Swaps in a nanobody against a Roadblock/LAMTOR2 domain protein

Our target was a Roadblock/LAMTOR2 domain-containing protein from an Armatimonadota bacterium, with this sequence: MDSQDVDPREMIRRLRELALTVSPAEVGVPDDAGIWAVVMEIEVSGETATLVGMADGTASLYISSGGGIIGGGDHEVVRAAAQGLVEVAQRADTAAAEPVPDDLPYPAAGSVRFYFRSGALTTTAEVTEEEVADPSHSLHDVFASGHRLLEKLRLAVESQQADDS

Here is the starting nanobody, numbered straight along its chain: EVQLVESGGGLVQAGGSLRLSCAASGFTVKNKDAYWYRQAPGKEREWVAAIYSGGSTDYADSVKGRFTISRDNSKNTVYLQMNSLKPEDTAVYYCNVIQDLGGGLRAFYWGQGTQVTVSS

A model of the two together, with the target as the first chain:
Amino acid sequence: MDSQDVDPREMIRRLRELALTVSPAEVGVPDDAGIWAVVMEIEVSGETATLVGMADGTASLYISSGGGIIGGGDHEVVRAAAQGLVEVAQRADTAAAEPVPDDLPYPAAGSVRFYFRSGALTTTAEVTEEEVADPSHSLHDVFASGHRLLEKLRLAVESQQADDS
Amino acid sequence: EVQLVESGGGLVQAGGSLRLSCAASGFTVKNKDAYWYRQAPGKEREWVAAIYSGGSTDYADSVKGRFTISRDNSKNTVYLQMNSLKPEDTAVYYCNVIQDLGGGLRAFYWGQGTQVTVSS
């Protein structure tokens, strides 16, 4: 396969891979730190949305077809939501999470996949949306907090589009 | 749904012209930075042209004087007019739009590309 056939889908795949594999040292995180980043992935209409929230308040959203949002430590509302997601994950019961497979799997349709970056260790769990929407599920609060971050990102986009009209 | 869709590519003889279109849906191109990039087989993606939120434009040296980027807000579309085409212009052409969200956040949108092939 010719590796030089670059399209936006491949560029998003590379950004996603970096978020899942960047060493803690490269981002100033000790190898034995707790959870410092959470990735939540949802399949929507044949595309994957990959949400990243980090302890330092940065957030990213990648859409597998070639768009997204990146940054941005001075957006107060987004920063607070990203930090909140990580804090919730630090308190969640993640015992069912398992080591990440080498192929960095995407979620199945109707499912949510989480990745938890904890020091140098990365773990993953996949659950159906129906299961995790139940408030009794061990990852429900992570799921709900991830959706709050998504909403803040959506509102940031909508606020700027209204200003431009 | 939010999309950028490129069109207008095809096969053309050297010296010919094509106009590429980049139609946006789900967001507006007005007052945003928009770019054309291209990628030839086996090569890195290269920037071709920009139209900035204020309407000013800029071009890579290799296309300056031959290509013109423009925007039609009423059609929510960015264009690349390509004249005096050369075989080295053969590539997949990609449209990119950047939206500043404040506080260091930026939204970005990419299309899936349109093939331009210039035969000698």

Every structure and binding change I describe was predicted by computer, and none was measured.

The first mutant carried D100E and L105I, both in the binder's CDR3 loop, and there was reason to expect much weaker binding. Originally, D100 only grazed target Q160, while L105 lay against target G71, H75 and V78. With the swaps, the binder could not be placed reliably. Perhaps isoleucine, which branches closer to the backbone, fitted poorly, but neither swap was tested alone. The starting design remained the current lead.

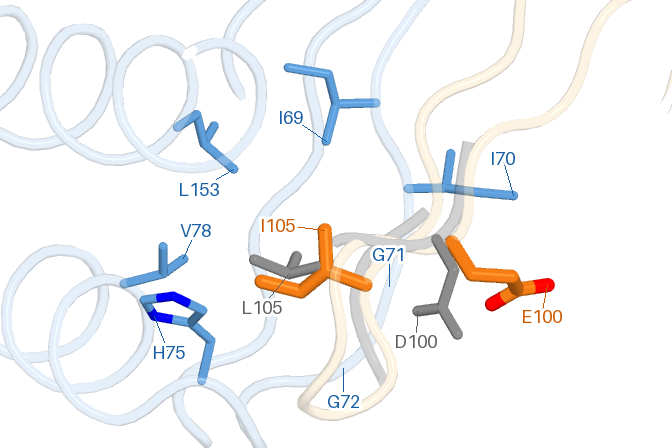
L105I and D100E near target I69 to G72, H75 and V78, with old side chains gray, new ones orange and target residues blue. Throughout, dashed lines are the polar contacts of just the one model drawn; the text follows the consensus of the predictions, so the two can differ.

The binder with D100N, F108W and Y109W was predicted to bind more avidly than the current lead. Its residue 100 still only brushed target Q160. Binder F108 had rested on target I12 and the strand from G67 to I70, pairing backbones with G68. Tryptophan kept all that, reached target M11, L15 and Y62, and hydrogen-bonded to the G66 backbone, as its larger ring and NH group allow. Next door, W109 settled against target I69 and V157, where tyrosine had made little contact. Fuller coverage of these nonpolar surfaces probably helped, and all three swaps were carried forward.

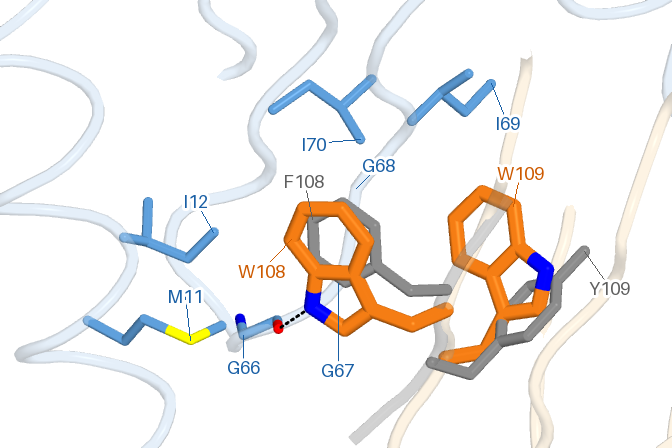
F108W and Y109W with target M11, I12 and G66 to I70.

The mutant combining A107M and W108Y showed greatly reduced binding in the prediction. Binder A107 had skimmed target G68 and I69, right beside the broad contacts of W108, and now no trustworthy complex emerged. Methionine may have crowded the strand, or tyrosine may have put a hydroxyl among greasy side chains. Neither was kept.

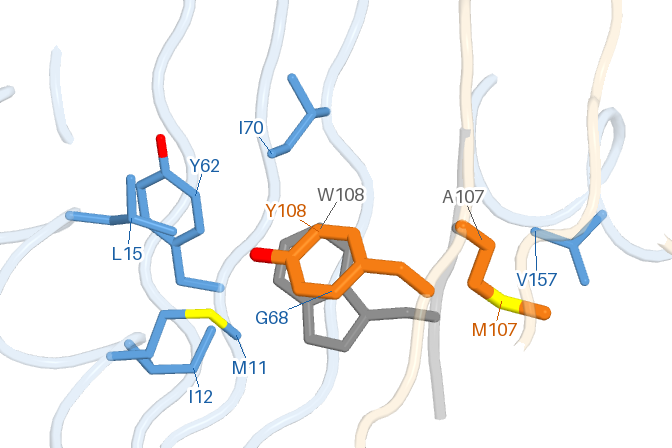
W108Y and A107M among target M11, I12, L15, Y62, G68, I70 and V157.

With F27V in CDR1 and G103A in CDR3, the binder's hold was expected to loosen sharply. F27 had sat at the fringe of target V157 and Q161, and G103 had shared a backbone hydrogen bond with target D74. The mutant's position was too uncertain to tell us which change mattered, and it was dropped.

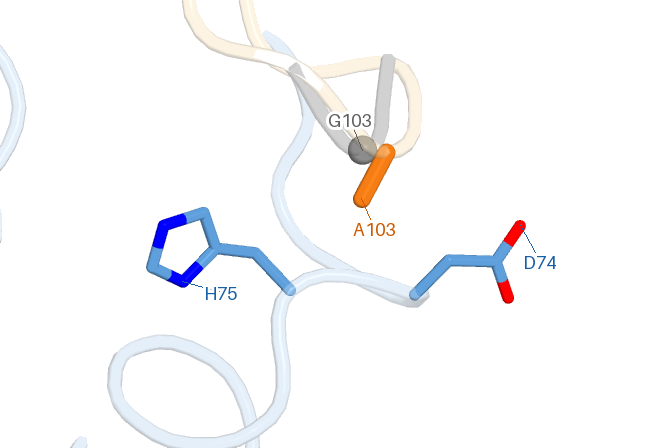
G103A beside target D74 and H75.

Next came F27W, Q99T and G103H, and there was reason to expect far weaker binding. Binder F27 and Q99 had only light contact around target V157, while G103 had its bond to target D74. No dependable arrangement was found. Replacing a flexible glycine might have disturbed the loop, but the contacts could not separate three swaps. The current lead stayed.

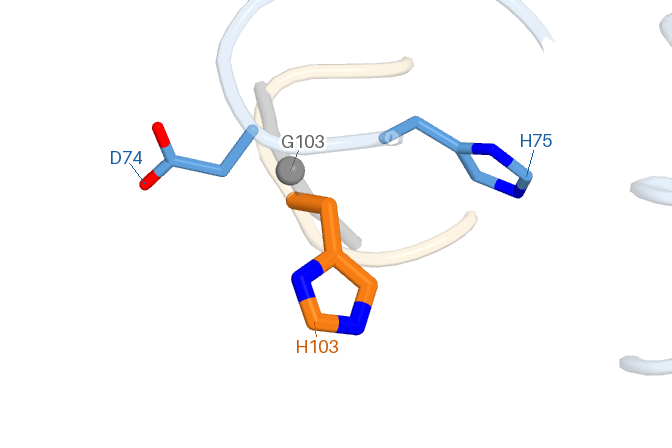
G103H with target D74 and H75.

The binder with F27V and R106H was predicted to bind less avidly than the current lead. Yet V27 gained a hydrogen bond from its backbone to target Q161, and H106 preserved the backbone pairing with target I70, so the contacts did not explain the loss. Though discarded, this mutant showed that valine at 27 was compatible with a well-defined complex.

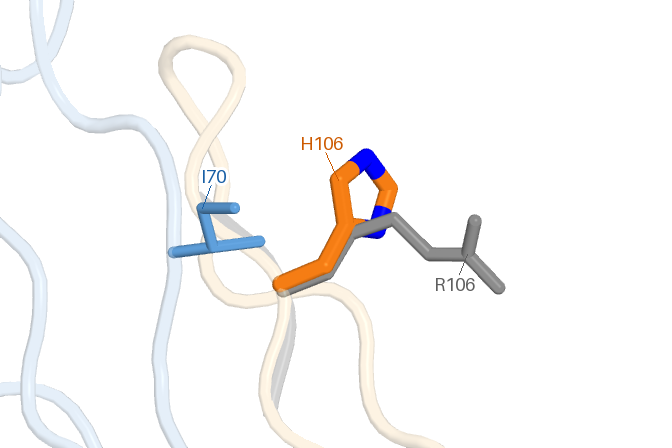
R106H next to target I70.

The K32R and A107L mutant showed a large drop in computed binding. Binder K32, in CDR1, had formed a salt bridge with target D164, and A107 had been close to target G68 and I69. The new interface could not be resolved. Since arginine preserves the positive charge, I suspect the extra bulk at 107, though that is an inference. Both swaps were left behind.

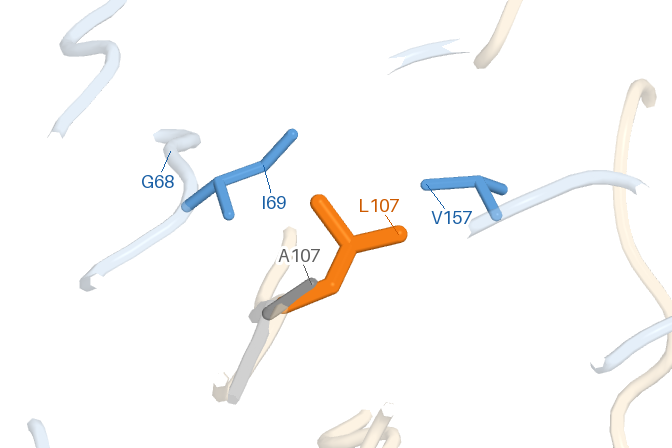
A107L near target G68, I69 and V157.

With K30R and G103K present, the binder's hold was expected to stay about the same. In CDR1, K30 had touched target D164 and hydrogen-bonded to its backbone, whereas arginine found no lasting partner. K103 traded glycine's backbone bond for contact with target D74 and H75, a plausible place for a positive charge. So glycine was not indispensable at 103, but the current lead was unchanged.

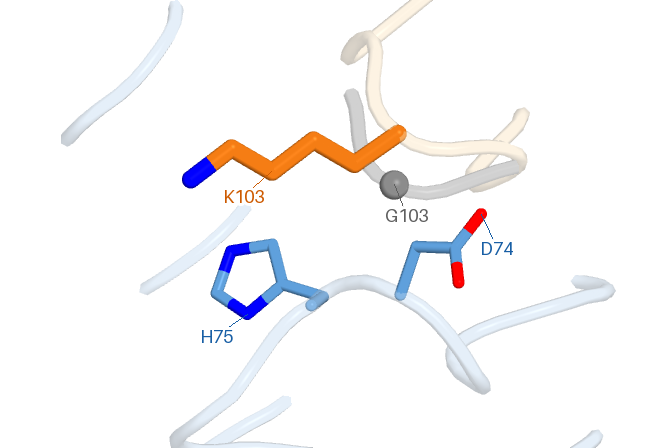
G103K alongside target D74 and H75.

Then W108F and W109Y restored the original aromatics, giving reason to expect weaker binding. Phenylalanine lost target L15 and the hydrogen bond to G66, and tyrosine gave up close contact with target I69 and V157. Contacts regained elsewhere, including binder W110 with target M11, apparently did not compensate. Because N100 stayed put, this mutant isolated the value of the tryptophans as a pair, and they were retained.

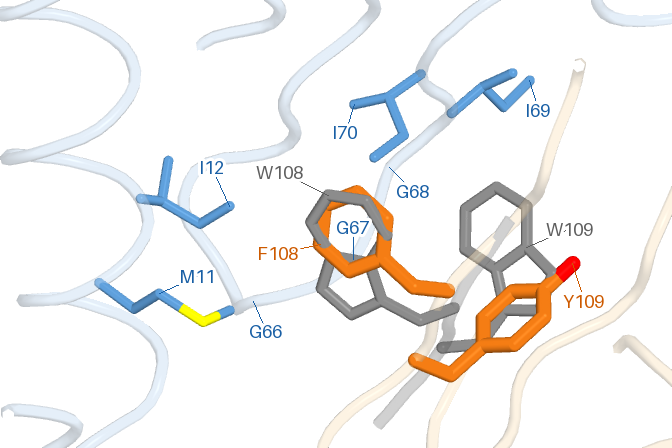
W108F and W109Y with target M11, I12 and G66 to I70.

The binder with F27Q and L101Y was predicted to bind far less avidly than the current lead. F27 had been peripheral, but L101 in CDR3 had leaned on target V157 and Q160. There was no convincing fit afterwards. Tyrosine may have been too large for leucine's place, although losing F27 could also have reshaped CDR1. Neither swap survived.

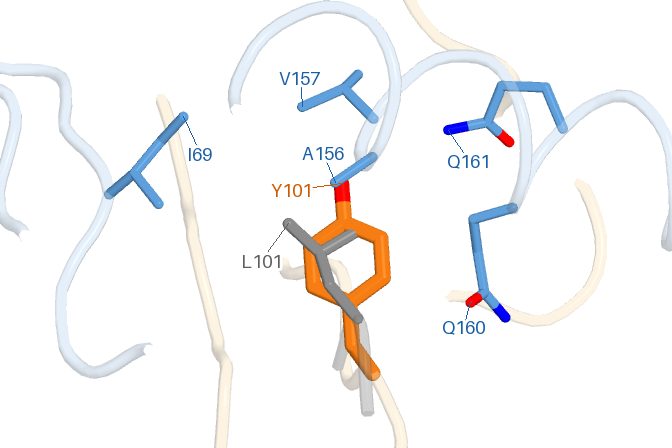
L101Y, laid onto the earlier design's pose, near target I69, A156, V157, Q160 and Q161.

The mutant with G103H, A107Y and W109S showed severely reduced binding in the calculation. It altered the glycine bonded to target D74, put a large ring where alanine had skirted target G68 and I69, and removed the ring covering target I69 and V157. Any of these might have contributed, and with no reliable structure I cannot choose among them. It was set aside.

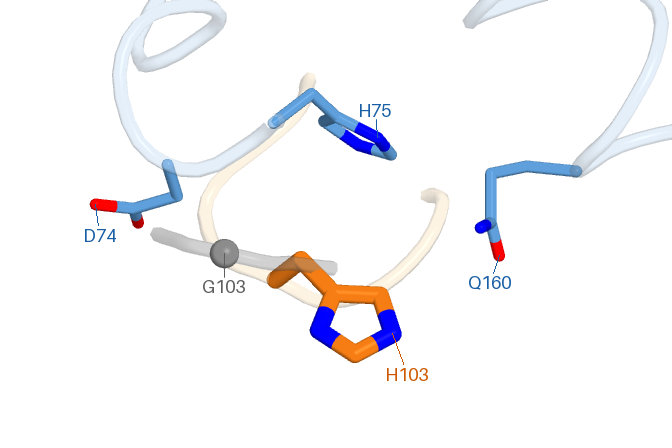
G103H near target D74, H75 and Q160.

Once G104D and R106I were present, the binder's hold was expected to tighten. G104 had hardly engaged the target, but aspartate nestled against target G71 to D74 and hydrogen-bonded to the backbones of G72, G73 and D74. A carboxylate suits the NH groups of a glycine-rich loop, which may have offset the nearby negative charge of D74 and the loss of its bond to binder G103. Isoleucine, a good strand former, kept the backbone pairing with target I70. Either swap could have helped, and this mutant became the current lead.

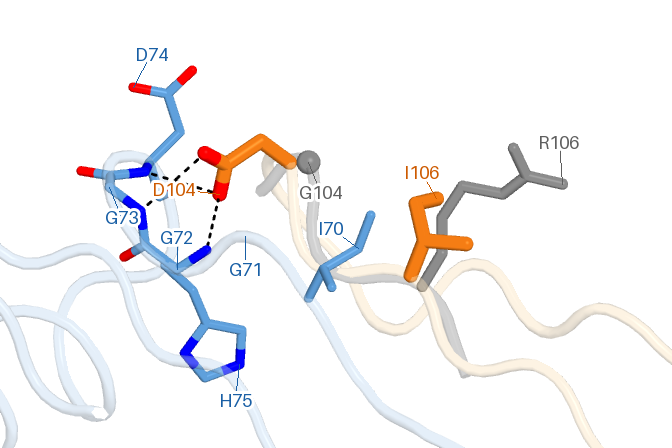
G104D and R106I along target I70 to H75.

For G102P, I106N and W108T together, there was reason to expect much weaker binding. Binder G102 had only glanced off target H75 and Q160, but I106 and W108 had both paired with the target strand, and W108 had also reached target L15 and Y62. No clear binding mode remained. Trading that big ring for a small polar side chain seemed the likeliest cause, and the current lead stood.

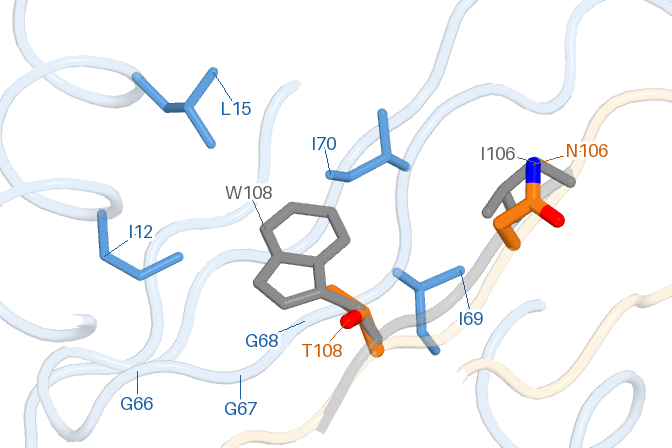
W108T and I106N with target I12, L15 and G66 to I70.

The binder with K32H and G102P was predicted to bind more avidly than the current lead. Histidine gave up the salt bridge to target D164, and proline, much like glycine, only grazed target H75. Elsewhere, hydrogen bonds appeared from binder E1 to target E158 and from binder W110 to target G66, while binder T28, K30 and L101 lost contacts. None of that clearly explained the gain, though proline may have stiffened CDR3 usefully. Both swaps were carried forward.

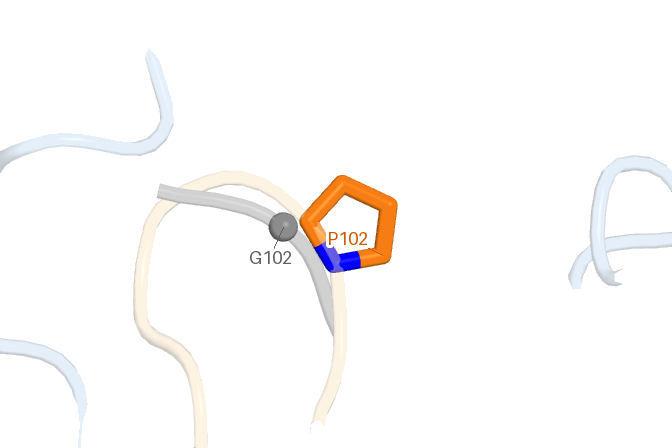
G102P, with no target residue close enough to be drawn.

The G103A and L105M mutant showed reduced predicted binding. Alanine sat closer to target D74 and H75 than glycine had, and methionine added target G72 and A156 to leucine's contact with H75. Added contact thus brought no benefit, and the reason was not evident. Neither swap was adopted.

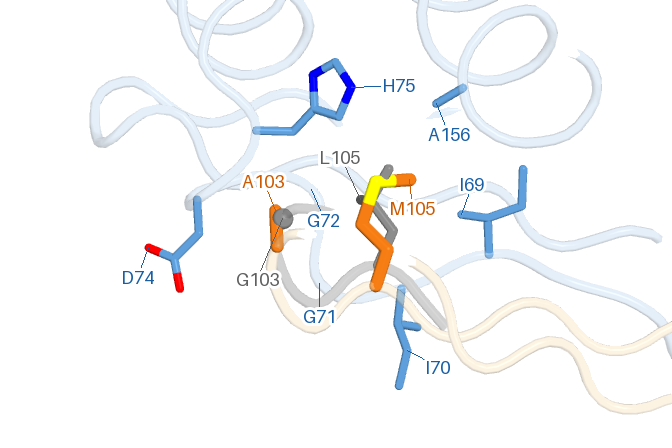
L105M and G103A with target I69 to G72, D74, H75 and A156.

The best design overall, predicted to bind far better than the start, therefore carried K32H, D100N, G102P, G104D, R106I, F108W and Y109W: EVQLVESGGGLVQAGGSLRLSCAASGFTVKNHDAYWYRQAPGKEREWVAAIYSGGSTDYADSVKGRFTISRDNSKNTVYLQMNSLKPEDTAVYYCNVIQNLPGDLIAWWWGQGTQVTVSS

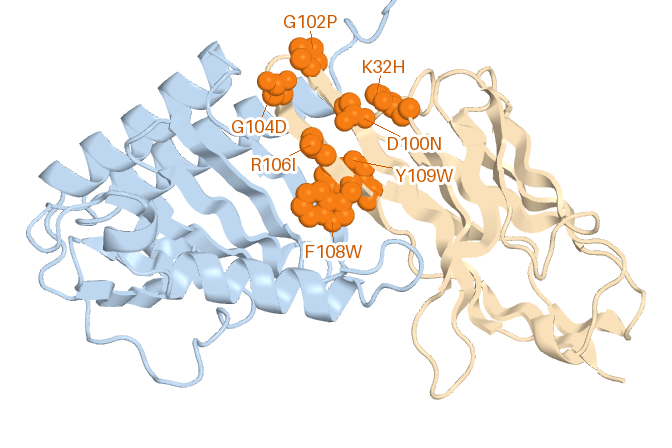
The whole final complex, with the target pale blue, the binder pale orange and the side chains that differ from the start as orange spheres.

So what did this target want? The predictions favored a CDR3 running along the target strand, with the backbones of binder 106 and 108 paired to target I70 and G68. They favored tryptophans at 108 and 109 together, the first reaching target M11, I12, L15 and Y62, the second covering I69 and V157. Binder leucines 101 and 105 met target V157 and H75, while framework R45 and W110 held target V6 and P8.

They also preferred aspartate at binder 104 together with isoleucine at 106, although the aspartate's hydrogen bonds did not persist in the final complex, and proline at 102 together with histidine at 32. The salt bridge to target D164 was dispensable. What they discouraged was a smaller side chain at 108 or 109, a bulky one at 107, or replacing either leucine. Every mutant combined swaps, so treat each of those single-position lessons as an inference.